Q: A phenylalanine sits on one of the target's helices, among valines and leucines. The target is a PqqD family protein from an Acidobacteriota bacterium, and the binder is an antibody Fv.

Target: MIAITPATVLRRRSDVRYRRIEGEAVVLRQSAAEVLVLNEVGASVLDLADGERSVGEWIDALAEEYEGNSITLARDVLAFAAELAEAGLLEPVAGRSEP

Starting binder: VH: EVQLVESGGGLIQPGGSLRLSCAASGLMSIQVNKSWVRQAPGKGLEWVSVIEVGGDTYYADSVKGRFTISRDNSKNTLYLQMNSLRAEDTAVYYCARSLFRAISWGQGTLVTVSS VL: DIQMTQSPSSLSASVGDRVTITCQASQDISDNLNWYQQKPGKAPKLLIYDATSLKTGVPSRFSGSGSGTDFTFTISSLQPEDIATYYCQQLYSSPHTFGQGTRLEIK

Structure prediction before any mutation:
């Protein structure tokens, strides 16, 4: 399990390709024979995972765009980031961690 | 981490039917290959069924024709419709997700088929 | 269907011992094999995928090797928390069958 906090900075791994189709993201990891499909909110997370923004900054950006309880949104984003990192779609940026 | 929560288990008589659900909560969802795996009391793990992202379904011979796997992507929920239940179907049923061959598991729901 | 034969069915070892569990597929499955740990009353937990790849967060004392039909799971130095039942699973073709399991006990 990877510990993800609002200060964590994550980027998409270089072997991950994705494309937005009608708001969703179809994701292919080059080493895998499978595809994943993220819904619109999940696709927005993938866009934000640029190696520059912290997860806390993702939460702020999404709060402006999507409805939801702010505590619930933060919890959901942190859990989702951890899941994507576990799946090998995202990786932490070495030596970088900011609120 | 996203939690997978199974529900719908219980005690049922042989020949009966149950529908299991497996839900993941939250605003973000991932459509992945999803499967059911079961474990009879004191026994090993048995693969039951899979639904692939593209919609193709596959079943173990022991359940083929009696069980139907399905999903509702808008609710981020996986289902297993179990018909014509038999005593040998008694097991804890786990849902599992295949994240590029890495499998994550729910906590399981118990189905007991007994007269 | 691909049969997965796991050996031994049970074993007992001391803390610090090297433990080896094997899994044999009835046909070539390349590297499409996972290893799981299951503690009593809990769901299985993935340790190793694609025969040799350690899942993030899994201690480095766990390892896997092999390809084709013969696969090995190793605990380099057994710890008390490693008491569990271990399973292999092939993911080459449906049905994605499991081995029978290996119950590991301490001493």
């Amino acid at each position: 399990m990877i510990a993800i906090t609002p200060a964590t900075v994550l980027r998409r791994r270089s072997d991950v390709r994705y494309r937005r189709i009608e708001g969703e993201a179809v994701v292919l990891r080059q080493s895998a024979a499978e595809v994943l499909v993220l819904n619109e909110v999940g696709a927005s997370v993938l866009d934000l995972a640029d190696g520059e923004r912290s997860v806390g900054e993702w939460i702020d950006a999404l709060a402006e765009e999507y409805e939801g309880n702010s505590i619930t949104l933060a919890r959901d984003v942190l859990a989702f980031a951890a899941e994507l990192a576990e799946a090998g779609l995202l990786e932490p940026v070495a030596g970088r961690s900011e609120p | 981490e996203v939690q997978l929560v199974e529900s719908g288990g219980g005690l049922i008589q042989p020949g009966g039917s149950l529908r299991l659900s497996c839900a993941a909560s939250g605003l973000m969802s991932i459509q992945v290959n999803k499967s059911w795996v079961r474990q009879a009391p004191g026994k090993g793990l048995e693969w039951v069924s899979v639904i692939e992202v593209g919609g193709d379904t596959y079943y173990a011979d022991s359940v083929k024709g009696r069980f139907t796997i399905s999903r509702d992507n808008s609710k981020n929920t996986l289902y297993l419709q179990m018909n014509s239940l038999r005593a040998e179907d008694t097991a804890v049923y786990y849902c599992a997700r295949s994240l590029f061959r890495a499998i994550s598991w729910g906590q399981g729901t118990l189905v007991t088929v007994s007269s | 269907d691909i049969q997965m034969t796991q050996s031994p069915s049970s074993l007992s070892a001391s803390v610090g011992d090297r433990v080896t569990i094997t899994c044999q597929a009835s046909q070539d499955i390349s590297d499409n094999l996972n290893w799981y740990q299951q503690k009593p009353g809990k769901a299985p937990k993935l340790l190793i995928y694609d025969a040799t790849s350690l899942k993030t967060g899994v201690p480095s004392r766990f390892s896997g090797s092999g390809s084709g039909t013969d696969f090995t799971f190793t605990i380099s130095s057994l710890q008390p928390e490693d008491i569990a039942t271990y399973y292999c699973q092939q993911l080459y073709s449906s049905p994605h069958t499991f081995g029978q399991g290996t119950r590991l006990e301490i001493k």

How does the binder meet it?

A: That phenylalanine is F80. CDR-H1 lies against it and the neighboring strand, while CDR-H3 reaches toward E34, E83 and A87. All structures and binding changes here come from computation, not measurement. Numbering is sequential along each chain; binder residues carry VH or VL, and the rest are the target's.

Q: VH Q31, in CDR-H1, lies against V37 and pairs backbones with it. Estimate whether VH Q31Y improves, impairs or maintains binding.

A: It likely impairs it. Tyrosine keeps both contacts and adds a hydrogen bond to E24, so the contacts don't explain the drop.

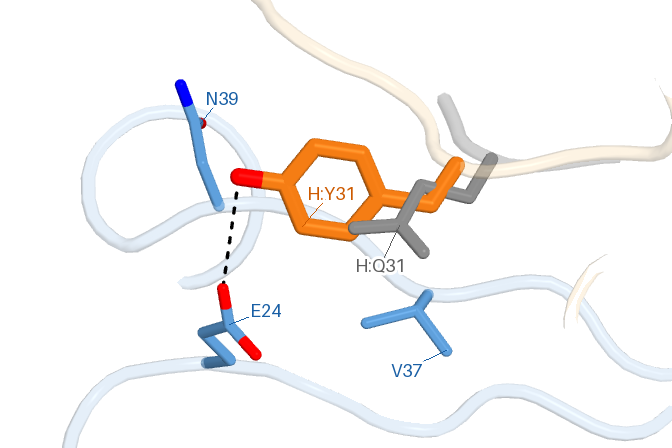
VH Q31Y near E24, V37 and N39, with the old side chain gray, the new one orange and target residues blue. Only one of the repeated predictions is pictured each time, with dashes for its possible hydrogen bonds; the description keeps to bonds found in a majority of the models.

Q: VH G26, in the same loop, only grazes D76. Tell me if VH G26H compromises binding.

A: Yes, severely, by prediction. No reliable pose emerges. The loop may need glycine's flexibility here, or lack room for a ring.

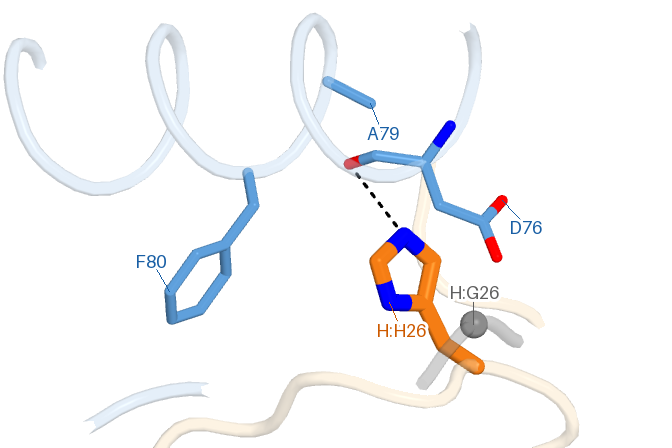
VH G26H beside D76, A79 and F80.

Q: Rate VH G26P, at that same glycine, as a modification.

A: Harmful, most likely. Proline rests on D76, but the pose shifts, costing the VH L27 backbone bond to D76 and the VH M28 contact with G42. A rigid residue probably distorts a loop shaped around glycine.

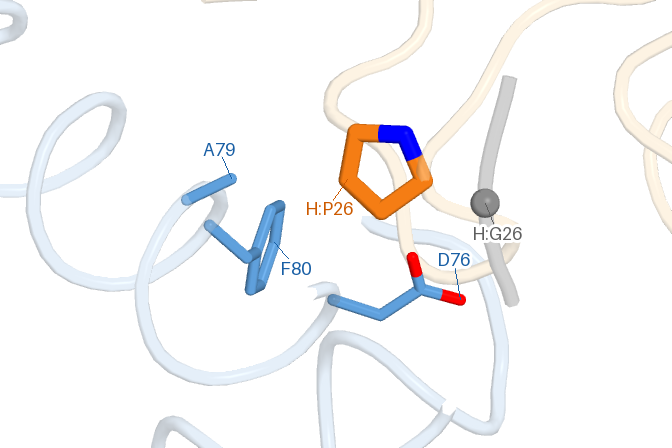
VH G26P beside D76, A79 and F80.

Q: VH L99, in CDR-H3, sits against A87. Does VH L99H leave binding unchanged?

A: No, predicted binding goes down. Histidine still reaches A87, but a polar ring probably suits that methyl group less well. VH L27 also loses its bond to D76.

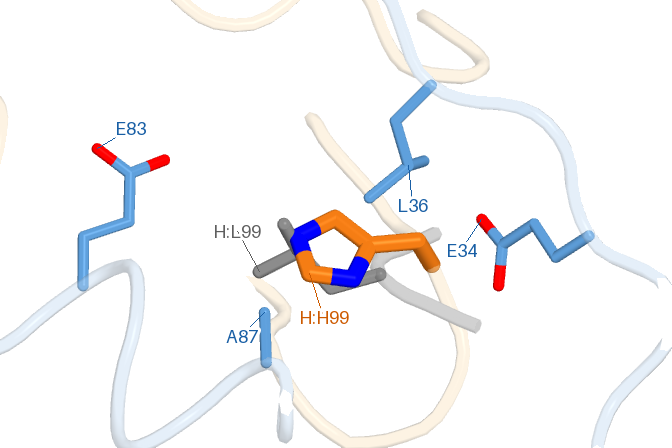
VH L99H among E34, L36, E83 and A87.

Q: VH S29 makes backbone hydrogen bonds with N39, and VH R101 has no lasting contact. Should I prioritize VH S29F/R101G?

A: There is no particular reason to; predicted binding is about the same. Phenylalanine keeps those bonds and leans on N39, while glycine just brushes E34. Backbone pairing can plausibly accommodate quite different side chains.

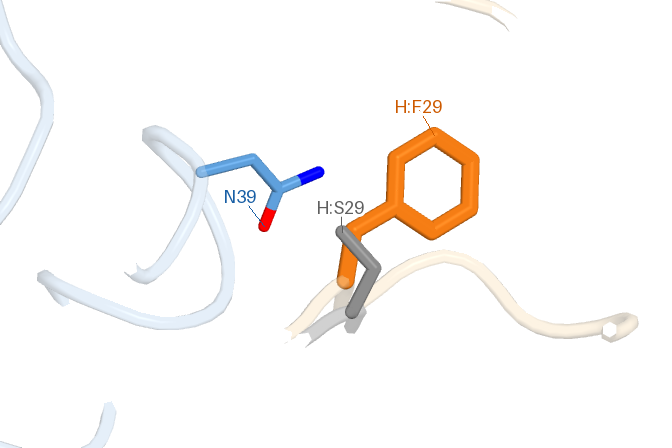
VH S29F next to N39.

Q: VH M28 nestles among V41, G42, D76, V77 and F80. If built, would VH M28F beat the best design so far, still the starting one?

A: Most likely, yes, and it is carried forward. Phenylalanine keeps those neighbors and reaches V45 too. A broad, rigid ring probably fills this largely hydrophobic pocket between helices better than methionine.

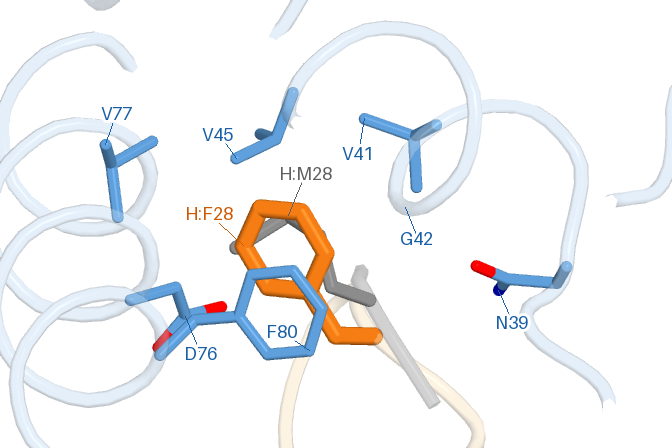
VH M28F among V41, G42, V45, D76, V77 and F80.

Q: VH S29 pairs with N39, and VH F100 touches R29, E34, L36 and L89. Estimate the effect of VH S29N/F100Y.

A: It likely maintains binding, so neither swap is kept. Asparagine preserves the N39 pairing. Tyrosine adds A32, A87 and a backbone bond to E34, but VL K55 loses its salt bridge to E86. Gains and losses may cancel.

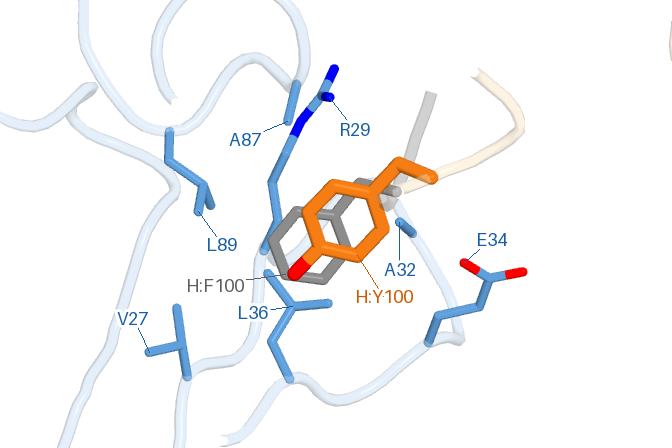
VH F100Y among R29, A32, E34, L36, A87 and L89.

Q: VH A102, in CDR-H3, scarcely reaches E86 and A87, and VH S29 still pairs with N39. Tell me if VH S29K/A102L compromises binding.

A: It doesn't; it is predicted to strengthen it, and both swaps stay. Lysine holds the N39 bonds, leucine settles against E86 and A87, and VH R101 gains a salt bridge to E34. Leucine may fill a gap, but this trial can't apportion the credit.

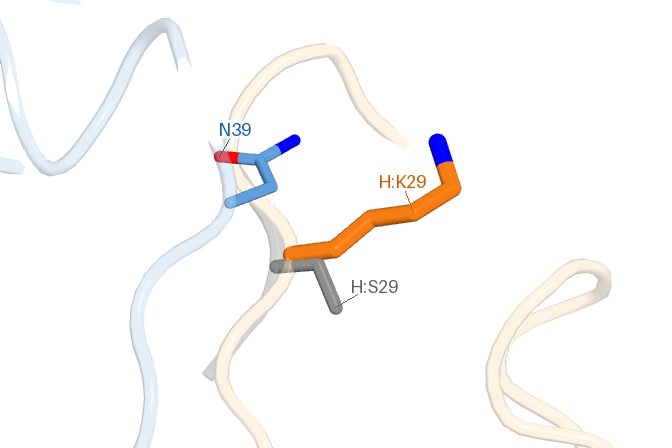
VH S29K next to N39.

Q: VH V32, in CDR-H1, rests on L36. How would you rate VH V32A?

A: Beneficial, most likely, and it joins the best design so far. Alanine hardly touches L36, but VH L99 now packs there, and the VH F100 backbone bonds to E34. Trimming one loop seems to let the other seat itself.

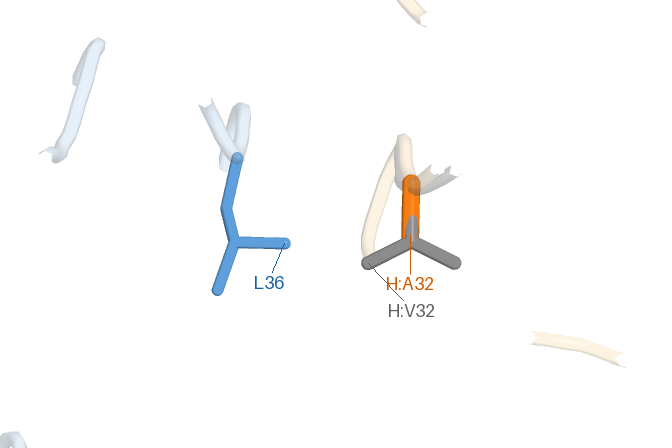
VH V32A next to L36.

Q: VH F28 occupies the pocket lined by V41, G42, V45, D76, V77 and F80. Does VH F28L leave binding unchanged?

A: No, computed binding falls. Leucine misses V45 here and keeps the rest. Although hydrophobic, it probably fills the space less completely than the ring.

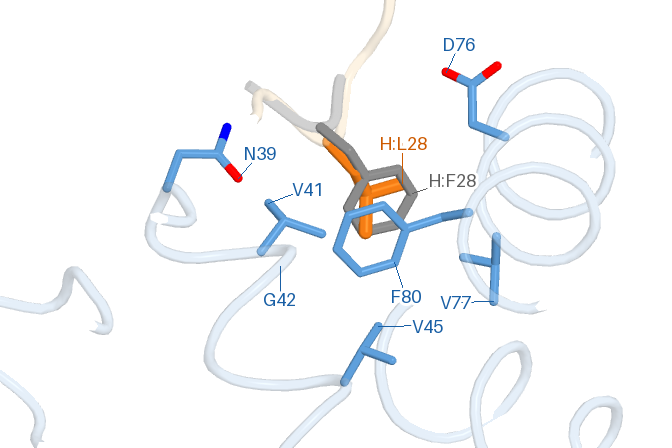
VH F28L among V41, G42, V45, D76, V77 and F80.

Q: VH A32 only skims L36. Should I prioritize VH A32S?

A: Not particularly; expected binding is about level, so alanine stays. Serine skims L36 too, suggesting that small size matters more here than polarity.

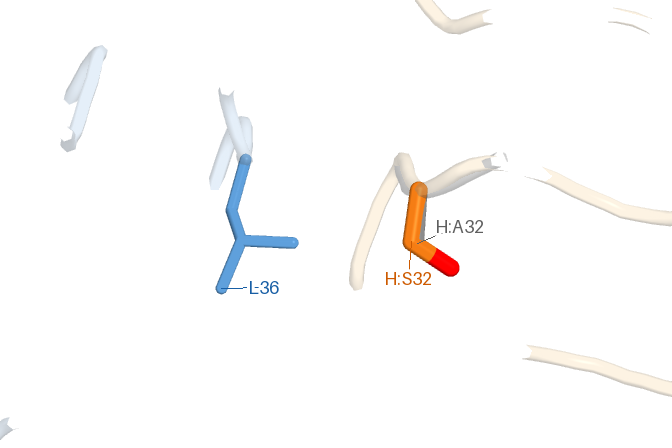
VH A32S next to L36.

Q: VH F28 sits in its pocket by F80, while VH F100 touches R29, A32, E34, L36, A87 and L89. Would VH F28N/F100R beat the best design so far?

A: Probably not; it would fall far short, with no dependable pose. Asparagine presumably suits the greasy pocket poorly, and arginine would bring positive charge toward R29. Either or both could be responsible.

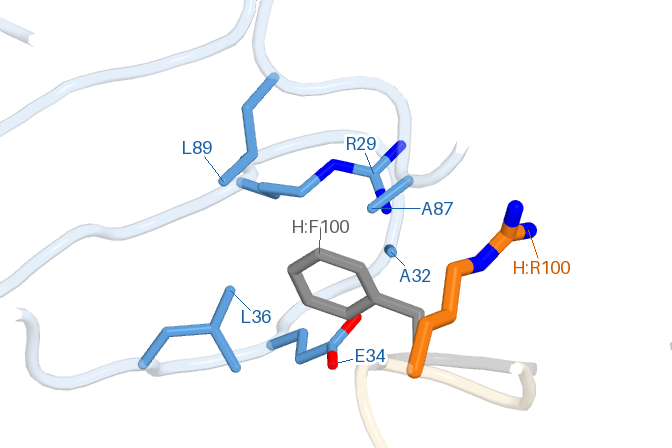
VH F100R with R29, A32, E34, L36, A87 and L89.

Q: VH I30, in CDR-H1, contacts L36, L38 and F80, and VH F100 lies between R29 and L89, among others. Estimate what VH I30F/F100Y does.

A: It likely impairs binding greatly. Tyrosine retains all of its predecessor's contacts, whereas VH F30 loses L36. Since tyrosine was tolerated in an earlier pair, poor fit of the ring at VH 30 is the likelier cause, though it isn't tested alone.

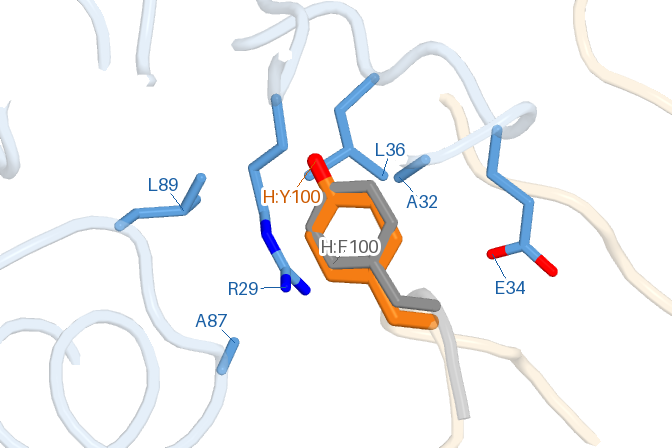
VH F100Y among R29, A32, E34, L36, A87 and L89.

Q: VH L27 rests on V41 and bonds to N39 through its backbone; VH L99 touches L36, E83 and A87. Tell me if VH L27H/L99A compromises binding.

A: Yes, predicted binding is badly compromised. Histidine leaves V41 for T72, L73 and D76, hydrogen-bonding to the aspartate, and alanine makes only glancing contact. The new bonds apparently can't repay the hydrophobic packing lost across the two positions.

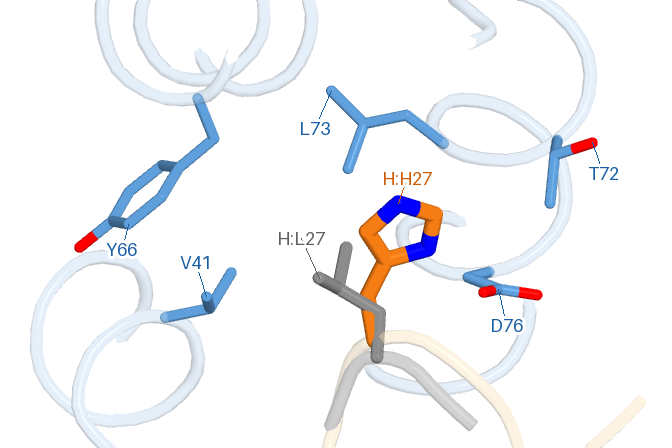
VH L27H near V41, T72, L73 and D76.

Q: VH L102 lies against E86 and A87. Rate VH L102K.

A: Neutral, most likely, so leucine stays. Lysine keeps both contacts, presumably through its long carbon chain, but its charge comes close to the likewise positive R29.

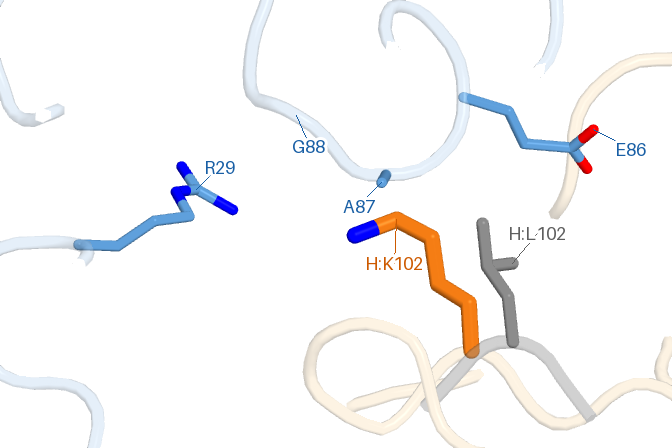
VH L102K near R29, E86 and A87.

Q: VH R97, in CDR-H3, forms a salt bridge with E83, and VH F100 spans the patch around L36 and L89. Does VH R97L/F100I leave binding unchanged?

A: No, modelled binding goes down. Leucine finds no stable partner, isoleucine retains only E34, and VH I30 slips off L36. Losing the charge pair and losing the ring could both contribute.

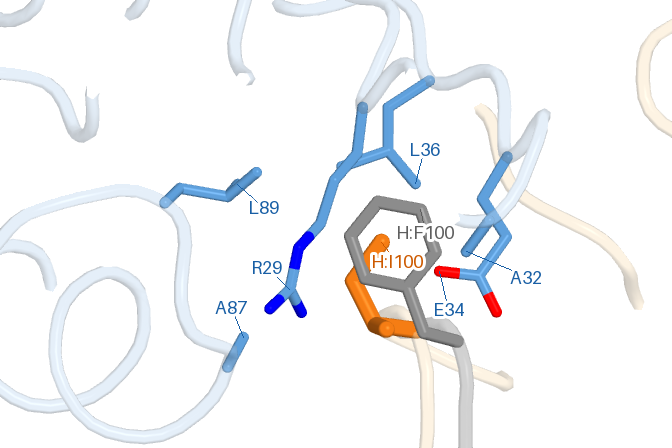
VH F100I with R29, A32, E34, L36, A87 and L89.

Q: VH F28 sits among V41, V45, F80 and their neighbors, and VH L102 covers E86 and A87. Should I prioritize VH F28L/L102T?

A: No, deprioritize it; predicted binding falls. Threonine keeps only A87. Leucine reaches V45 this time, but it already lost ground on its own, so filling the pocket probably takes more than touching each wall.

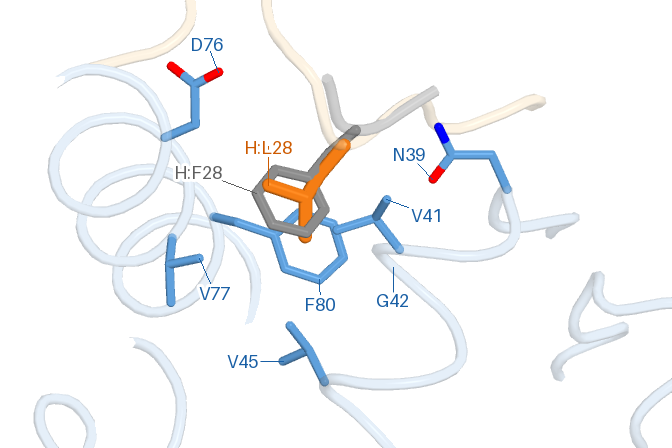
VH F28L among V41, G42, V45, D76, V77 and F80.

Q: Which design comes out best overall?

A: The one carrying VH M28F/S29K/V32A/A102L. It is predicted to bind far better than the start, with a confidently modelled interface.

Its sequence: VH: EVQLVESGGGLIQPGGSLRLSCAASGLFKIQANKSWVRQAPGKGLEWVSVIEVGGDTYYADSVKGRFTISRDNSKNTLYLQMNSLRAEDTAVYYCARSLFRLISWGQGTLVTVSS VL: DIQMTQSPSSLSASVGDRVTITCQASQDISDNLNWYQQKPGKAPKLLIYDATSLKTGVPSRFSGSGSGTDFTFTISSLQPEDIATYYCQQLYSSPHTFGQGTRLEIK

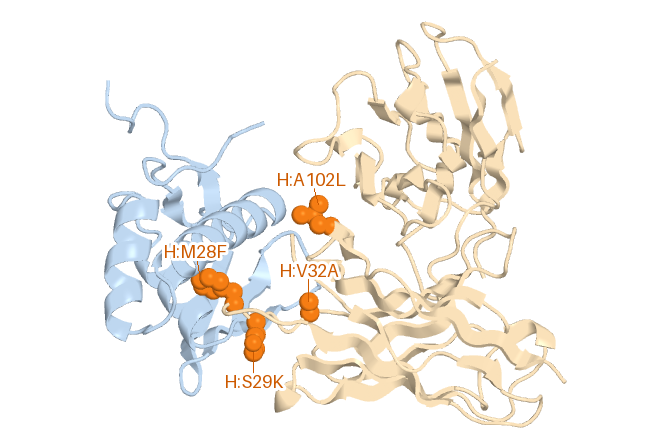
The final complex, with the target pale blue, the binder pale orange and side chains that differ from the start as orange spheres.

Q: What does this target want from a binder?

A: The predictions favor hydrophobic anchors alongside backbone pairing. In CDR-H1, that means phenylalanine at VH 28 in the pocket by F80, with aliphatic side chains at VH 27 and VH 30. The backbones of VH 29 and VH 31 pair with N39 and V37; the former appears to accept varied side chains. Flexible glycine suits VH 26, and a small residue suits VH 32.

In CDR-H3, they favor leucine at VH 99, an aromatic ring at VH 100, a long side chain at VH 102 and arginine at VH 97 facing E83, though evidence for the last three leans on paired swaps. They argue against replacing the glycine, tyrosine at VH 31, probably a ring at VH 30, and shrinking the anchors or trading their packing for polar contacts.